# Fitting an antibody to a mixed acidic and hydrophobic surface

A surface that mixes carboxylates with hydrophobic side chains poses a difficult problem: a binder must cover the nonpolar patches without stripping water from charges it cannot then satisfy. The polymerase beta nucleotidyltransferase domain-containing protein from Azospirillum presented such a site, spread over helices and strands. All structures and binding effects described here were computed, and none was measured.

Target sequence: MDTAPQTRAAIAAFRQGAEAVFGSRLESILLFGSRSRDDYTDESDLDLAVILKDEPADPLEEADRVMDIAFVPTMEAGRIVQPFVWSARTLRTSQHPLIRTVREQGVPV

Starting antibody Fv: VH: EVQLVESGGGLVQPGGSLRLSCAASGFTIFRYTIHWVRQAPGKGLEWVAGISDAYDVTYYADSVKGRFTISADTSKNTAYLQMNSLRAEDTAVYYCARMFGSPYLGRYYWGQGTLVTVSS VL: DIQMTQSPSSLSASVGDRVTITCRASQDISGYLAWYQQKPGKAPKLLISWDNRLASGVPSRFSGSGSGTDFTLTISSLQPEDFATYYCQQSGSKPRTFGQGTKVEIK

This is the structural model for those sequences.
Amino acid sequence: MDTAPQTRAAIAAFRQGAEAVFGSRLESILLFGSRSRDDYTDESDLDLAVILKDEPADPLEEADRVMDIAFVPTMEAGRIVQPFVWSARTLRTSQHPLIRTVREQGVPV
Amino acid sequence: EVQLVESGGGLVQPGGSLRLSCAASGFTIFRYTIHWVRQAPGKGLEWVAGISDAYDVTYYADSVKGRFTISADTSKNTAYLQMNSLRAEDTAVYYCARMFGSPYLGRYYWGQGTLVTVSS
Amino acid sequence: DIQMTQSPSSLSASVGDRVTITCRASQDISGYLAWYQQKPGKAPKLLISWDNRLASGVPSRFSGSGSGTDFTLTISSLQPEDFATYYCQQSGSKPRTFGQGTKVEIK
């Protein structure tokens, strides 16, 4: 897992924003992709999955919200924060290749 | 080396159908929203449709809703635009584009475009 | 859908002129606006991303300003390669929409 100060700062800032926006709906934030493994570069996206307790009525609106949260962390860290958002049920049950990657490789942050 | 390559354009009669393809390389399409944007000859850009495969969501401009269908085949890393009931006003160069994960950067990777001409 | 209205639709200018193009959104888009340059037969090229940031490799003579509903692209000293059509595009609301374009022509 990438432990660079810039990566830790970006994750912390993103978490703070997610907690403010989602509050008690927020179950976890998972780091996945190359930065959850040792095969990343400085230009690799910082992939973060926001897991919500509830089923969102409008998944695309939730996707927009997490993209908004990622703005400050991206600017401050100089790295692209690439967020996703799914319900806990979707994380457990989906066969979508991306969601399976999150389920199998995701690291709580 | 993110690349998007459109194909499937051509000449078609009004009322006809055509399927455009957007073959992606250098990334997996299910991670991103894929868009179709068109430009009629001598006119501005018009957003047409988008698909966010990971969220199982599609959306369309009012001008094409009910006539066009966007889809993705993740095994072929390709997005499609099925265009039915074509009209003369659908004549345009059609670009596929990937939004670069973050609206803050405003960045899109664009294909080269494929020309669709609807004419009798 | 959010309507994006550009002014002017076209303009004629000479090399060295200061050029200003405006873009007005039908509702507040929270600054999520980009500017693109397009030359005939080419795909659009990003100039300014939201929060008025220059895209990589774009000359500093290009600048963006504005917030809320009113936005401006400025070319401080027009160069021969800047004769093109310019578009604003909002991403603050779905669907993402473009302005109708502003053609900058040689005088």
């Amino acid at each position: 897992m990438d432990t660079a100060p810039q990566t830790r700062a970006a994750i912390a800032a993103f978490r703070q924003g997610a907690e403010a926006v989602f509050g008690s709906r927020l179950e976890s934030i998972l780091l996945f992709g190359s930065r959850s493994r040792d095969d990343y570069t400085d230009e690799s996206d910082l992939d973060l999955a926001v897991i919500l307790k509830d089923e969102p009525a409008d998944p695309l609106e939730e996707a927009d919200r997490v993209m908004d949260i990622a703005f400050v962390p991206t600017m401050e860290a100089g790295r692209i924060v690439q967020p996703f958002v799914w319900s806990a049920r979707t994380l457990r049950t989906s066969q979508h290749p991306l969601i399976r990657t999150v389920r199998e490789q995701g690291v709580p942050v | 080396e993110v690349q998007l390559v459109e194909s499937g354009g051509g000449l078609v009669q009004p009322g006809g159908s055509l399927r455009l393809s957007c073959a992606a390389s250098g990334f997996t399409i299910f991670r991103y929203t894929i868009h179709w944007v068109r430009q009629a000859p001598g006119k501005g850009l018009e957003w047409v449709a988008g698909i966010s495969d990971a969220y199982d969501v599609t959306y369309y401009a009012d001008s094409v809703k009910g006539r066009f269908t966007i889809s993705a085949d993740t095994s072929k890393n390709t997005a499609y635009l099925q265009m039915n009931s074509l009209r003369a006003e659908d004549t345009a160069v059609y670009y596929c584009a990937r939004m670069f994960g973050s609206p803050y950067l405003g960045r899109y990777y664009w294909g080269q475009g494929t020309l669709v001409t609807v004419s009798s | 859908d959010i309507q994006m209205t550009q002014s002017p639709s076209s303009l004629s200018a000479s090399v060295g002129d200061r050029v200003t193009i405006t873009c007005r959104a039908s509702q507040d888009i929270s600054g999520y606006l980009a500017w693109y340059q397009q030359k005939p037969g080419k795909a659009p090229k990003l100039l300014i991303s939201w929060d008025n940031r220059l895209a990589s490799g774009v000359p500093s003579r290009f600048s963006g300003s504005g917030s809320g509903t009113d936005f401006t692209l400025t070319i401080s000293s027009l160069q021969p390669e800047d004769f093109a059509t310019y578009y604003c595009q909002q991403s603050g609301s779905k669907p993402r929409t473009f302005g109708q374009g502003t053609k900058v022509e040689i005088k």

Numbering runs sequentially along each chain, rather than by an antibody scheme. Antibody residues are marked heavy or light, and all others belong to the target.

In the starting model, CDR-H1 lay against target D47 and H96 to L98, while CDR-H2 met L60 and the strand from F84 to W86. CDR-H3 and the light chain faced the helix bearing D64, M67, D68 and F71. A script chose the changes, applying each set to the working design, the best found up to that point.

## The acidic helix face

When light Y32F/K94R was introduced into the starting antibody, predicted binding improved. Without its hydroxyl, light F32 gave up a hydrogen bond to target D68 and only grazed it. Light R94, in CDR-L3, kept the lysine's contact with L60 and salt bridge to D64. Its broad guanidinium group may have suited the carboxylate better, but the contacts did not explain the gain. Both changes were carried forward.

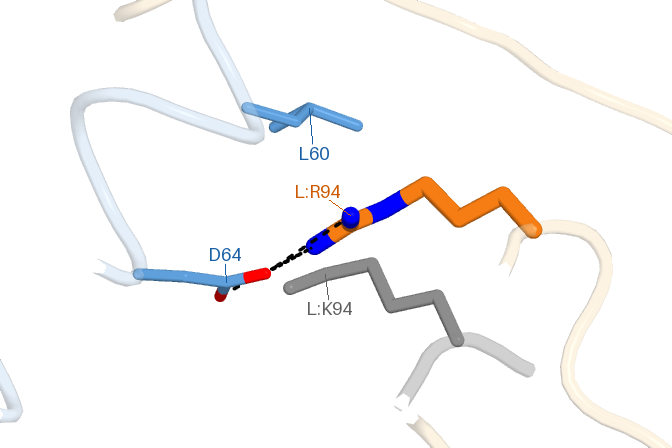
Light K94R beside target L60 and D64, with the old side chain gray, the new one orange and target residues blue. In every panel, a dashed line is a polar contact in that particular model; the text follows the consensus of the predictions, so the two can differ.

Heavy G101H with light R53M kept predicted affinity about the same. Neither original residue had a steady contact. The histidine in CDR-H3 only brushed target D64, and the methionine in CDR-L2 brushed M75, apparently too little to matter. Neither change was retained.

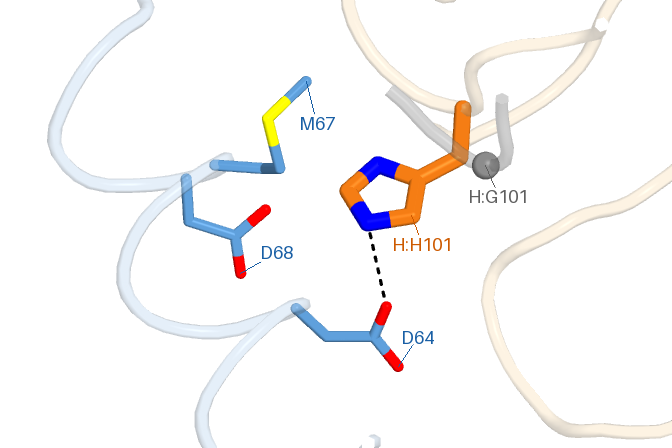
Heavy G101H with target D64, M67 and D68.

Heavy G101H/S102G shifted predicted binding strongly in the antibody's favor. This time heavy H101 lay against target D64 and hydrogen bonded to D68, while heavy G102 gave up the serine's faint contact with M67. Since the histidine had achieved little in the previous design, the neighboring glycine may have supplied the room or backbone freedom to seat it. This became the working design.

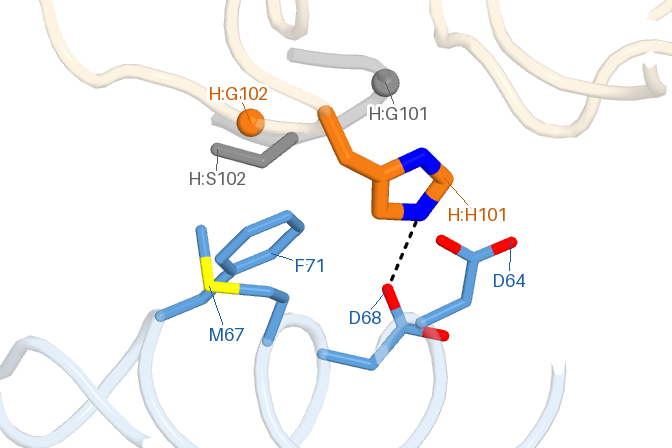
Heavy G101H/S102G with target D64, M67, D68 and F71.

Heavy Y104R with light R94L was a large setback for predicted binding. The tyrosine had rested on target M67 and I80 and hydrogen bonded to the V81 backbone. Arginine instead paired with D68, and heavy H101 lost its bond to that residue. Light L94 could not bridge to D64 and scarcely reached L60. The new salt bridge apparently did not repay these losses, and the pair was dropped.

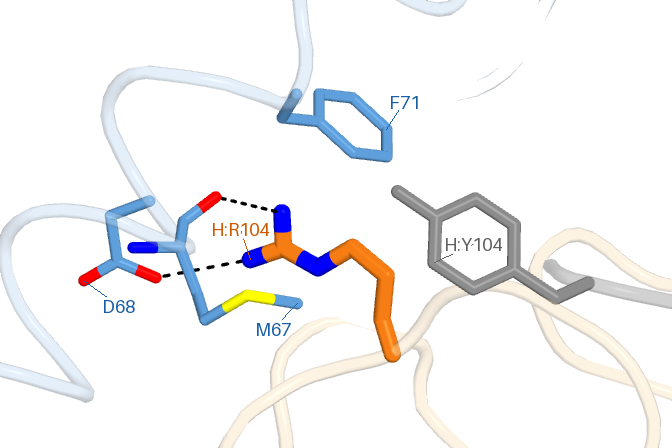
Heavy Y104R with target M67, D68 and F71, the old binder superimposed on the new pose.

With heavy V57S/H101K in the working design, predicted binding was essentially unchanged. In CDR-H2, heavy S57 kept the valine's contact with target L60 but not with P59. Heavy K101 exchanged the histidine's contacts for a salt bridge to D68, suggesting that either side chain could serve this carboxylate. The working design stayed as it was.

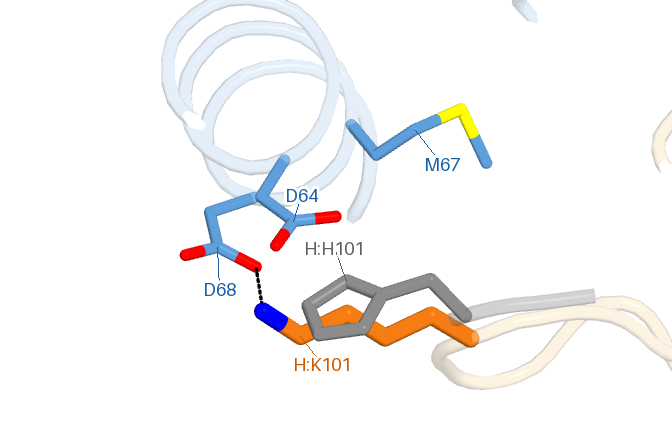
Heavy H101K with target D64, M67 and D68.

Heavy H101N with light R94N lowered predicted affinity sharply and was set aside. The complex could not be modelled reliably, so the new contacts were unknown. Short, neutral asparagines may have been unable to replace the histidine's bond to target D68 and the arginine's charge at D64.

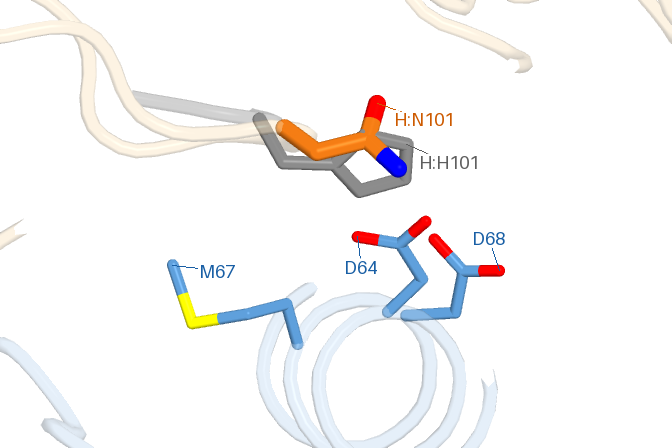
Heavy H101N with target D64, M67 and D68.

## CDR-H2, CDR-H1 and the target strands

Heavy D53Q/Y59S moved predicted binding far in the unfavorable direction. Heavy D53 had hydrogen bonded to target H96, and heavy Y59 had covered L60, but their replacements made only glancing contact. The antibody shifted, pulling CDR-H1 from P97 and L98 and heavy H101 from D64. Fresh contacts with M67, F84 and R65 apparently did not compensate, and the changes were discarded.

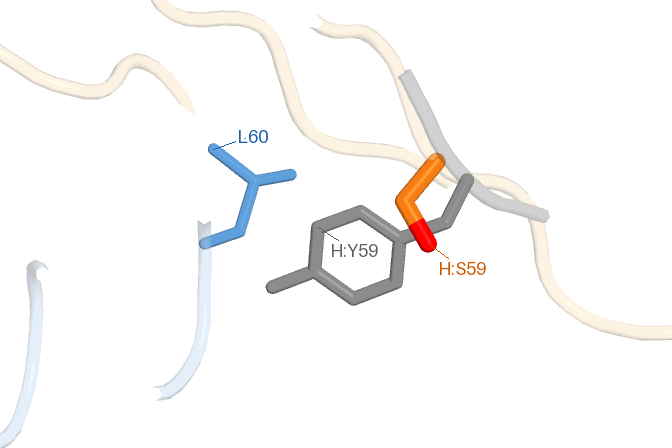
Heavy Y59S with target L60, the old binder superimposed on the new pose.

Heavy Y55V with light R94V was a severe loss for predicted binding and was not kept. Heavy Y55 had nestled against target A63, V85 and W86 while hydrogen bonding to the V85 backbone. Valine still found this patch and bonded through backbone to W86, but it had no hydroxyl to offer, and the antibody sat in a different pose. Light V94 left L60 and D64 for D58.

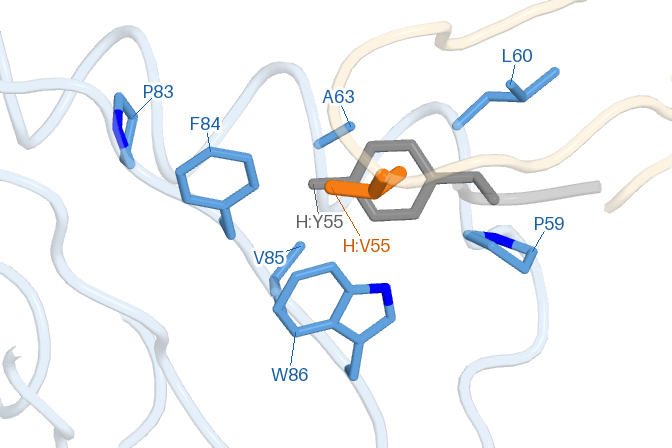
Heavy Y55V with target P59, L60, A63 and P83 through W86.

When heavy Y55G accompanied light R94V instead, predicted binding was again greatly weakened, and the pair was dropped. Glycine made no steady contact with the tyrosine's patch. In another altered pose, light V94 touched target D58 and formed a backbone hydrogen bond with A57. Because both designs also removed the salt bridge to D64, neither isolated the tyrosine's contribution.

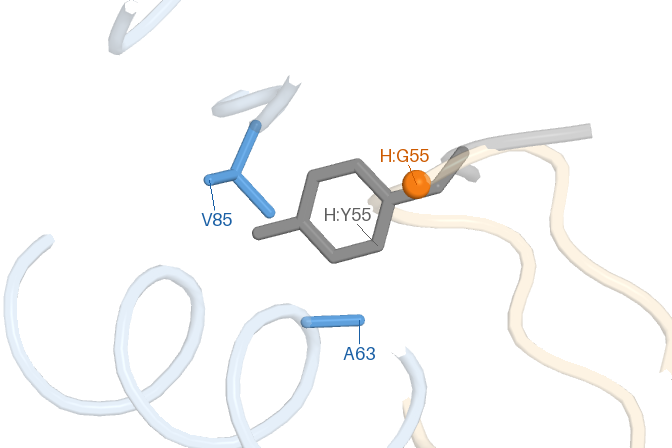
Heavy Y55G with target A63 and V85, the old binder superimposed on the new pose.

Heavy R31N/D53P cut predicted affinity steeply and was rejected. No dependable model of the complex emerged. Heavy R31 had paired with target D45 and D47 while lying along F84 and L98, a role that asparagine probably lacked the charge and length to fill. Proline could not reproduce the side-chain bond from heavy D53 to H96 and may also have strained the loop.

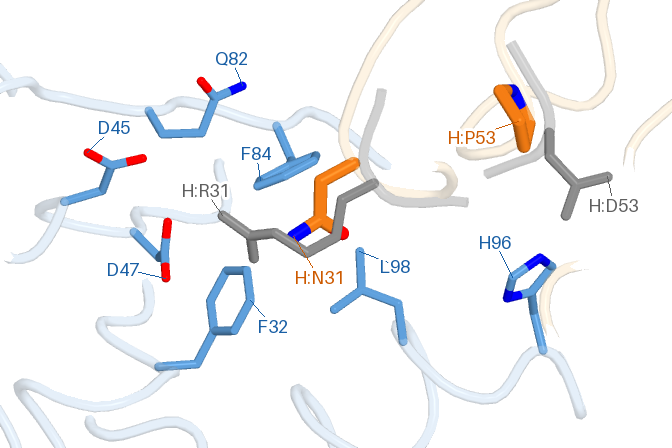
Heavy R31N/D53P with target F32, D45, D47, Q82, F84, H96 and L98.

## CDR-H3 and the surface around M67

Heavy H101G/G102A shifted predicted binding very unfavorably. The histidine's contacts with target D64 and D68 vanished, and both new residues merely skimmed M67. Heavy Y104 moved from M67 and the V81 backbone to F71 and M75, while heavy L105 met I80. The histidine-glycine pair thus seemed to help position the rest of the loop, and it remained in the working design.

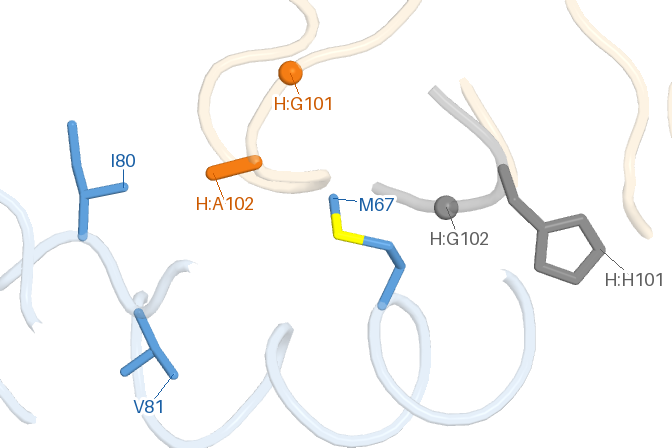
Heavy H101G/G102A with target M67, I80 and V81, the old binder superimposed on the new pose.

Heavy Y55H/Y104G was a major setback for predicted binding and went no further. The antibody's placement was too uncertain to assign contacts. Both tyrosines had combined nonpolar contact with a hydrogen bond to target backbone, at V85 and V81 respectively. Histidine may have been too short and polar for the first role, and glycine had no side chain for the second.

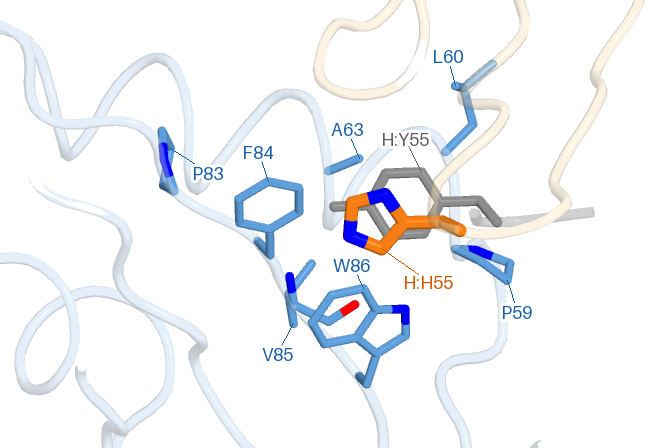
Heavy Y55H with target P59, L60, A63 and P83 through W86.

Once heavy F100Q/Y108E was introduced, predicted binding improved. The phenylalanine had only grazed target M67 and Q82, whereas glutamine settled against M67 and hydrogen bonded to Q82. A flexible chain with a polar tip plausibly suited this mixed spot better than a rigid ring. Heavy Y104 also gained contact with T74. Heavy position 108 made no steady contact before or after, although an indirect contribution could not be excluded. Both changes joined the working design.

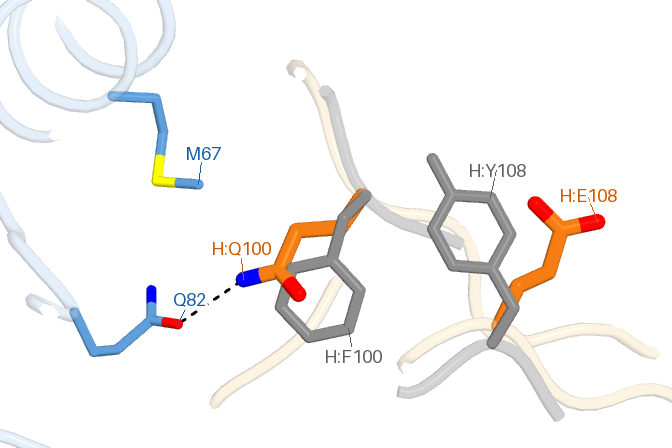
Heavy F100Q/Y108E with target M67 and Q82.

## The polar contacts on either flank

Heavy D53E with light R94Q greatly lowered predicted affinity and was not adopted. Glutamate preserved the charge but lost the hydrogen bond to target H96, suggesting that length mattered there. Neutral light Q94 held neither L60 nor D64. The disturbance spread, as heavy R31 left F84 and heavy H101 lost its bond to D68.

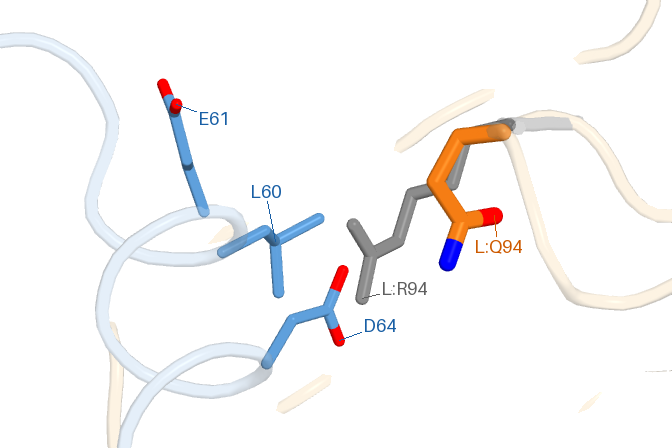
Light R94Q with target L60, E61 and D64.

Heavy R31H/Y104A shifted predicted binding steeply downward. Histidine still touched target F84 but lost the arginine's salt bridges to D45 and D47 and its contact with L98. Alanine left M67, T74 and I80, just brushing F71. Heavy Q100 also disengaged from M67 and Q82, and heavy F30 from P97. New contacts at F84 and M75 seemed a poor exchange, and the pair was discarded.

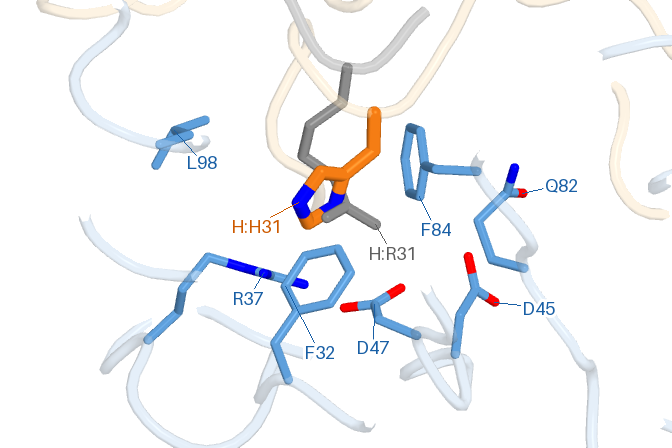
Heavy R31H with target F32, R37, D45, D47, Q82, F84 and L98.

Heavy Y32L with light R94F was a large reverse for predicted binding and was not retained. The model gave no trustworthy arrangement of the complex. Heavy Y32 had touched target D45 and Q82 only lightly, so losing the charge that paired with D64 was a plausible cause, although the tyrosine might have supported its own loop.

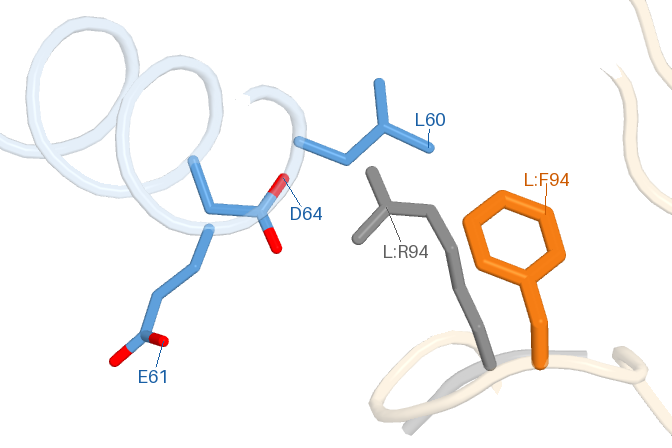
Light R94F with target L60, E61 and D64.

## What the target wants from a binder

The best design carried heavy F100Q/G101H/S102G/Y108E and light Y32F/K94R. Its interface was modelled with confidence, and its predicted binding was far better than that of the starting antibody.

Final sequence: VH: EVQLVESGGGLVQPGGSLRLSCAASGFTIFRYTIHWVRQAPGKGLEWVAGISDAYDVTYYADSVKGRFTISADTSKNTAYLQMNSLRAEDTAVYYCARMQHGPYLGREYWGQGTLVTVSS VL: DIQMTQSPSSLSASVGDRVTITCRASQDISGFLAWYQQKPGKAPKLLISWDNRLASGVPSRFSGSGSGTDFTLTISSLQPEDFATYYCQQSGSRPRTFGQGTKVEIK

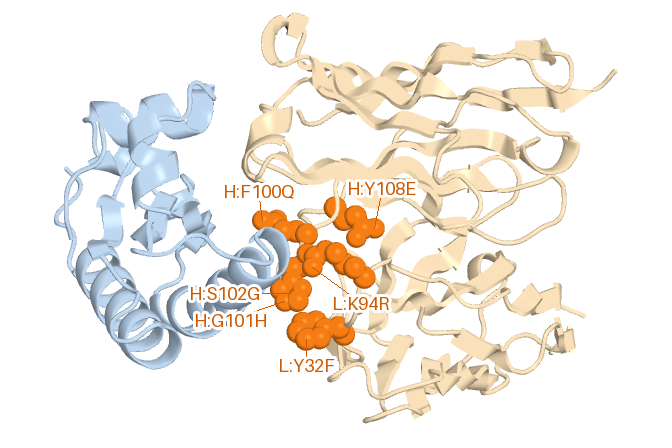
The final complex, with the target pale blue, the binder pale orange and side chains that differ from the start as orange spheres.

The predictions favored long, positive side chains at the target's carboxylates: heavy R31 at D45 and D47, and light R94 at D64. Heavy R107 also paired with D45 in the final model. Target D68 was served by histidine or lysine at heavy 101, with glycine beside it. Among the other polar contacts, the models favored glutamine at heavy 100 for Q82 and the short aspartate at heavy 53 for H96.

The nonpolar patches were best covered by tyrosines: heavy Y55 at A63, V85 and W86, heavy Y59 at L60, and heavy Y104 at M67, T74 and I80. Heavy F30 against H96 to L98 and light W50 against F71 persisted but were never varied.

The predictions argued against shrinking those tyrosines, removing the long positive side chains at heavy 31 or light 94, lengthening heavy D53, or trading the ring at heavy 104 for a charge. Because changes always came in pairs, these preferences remained inferences from recurring patterns.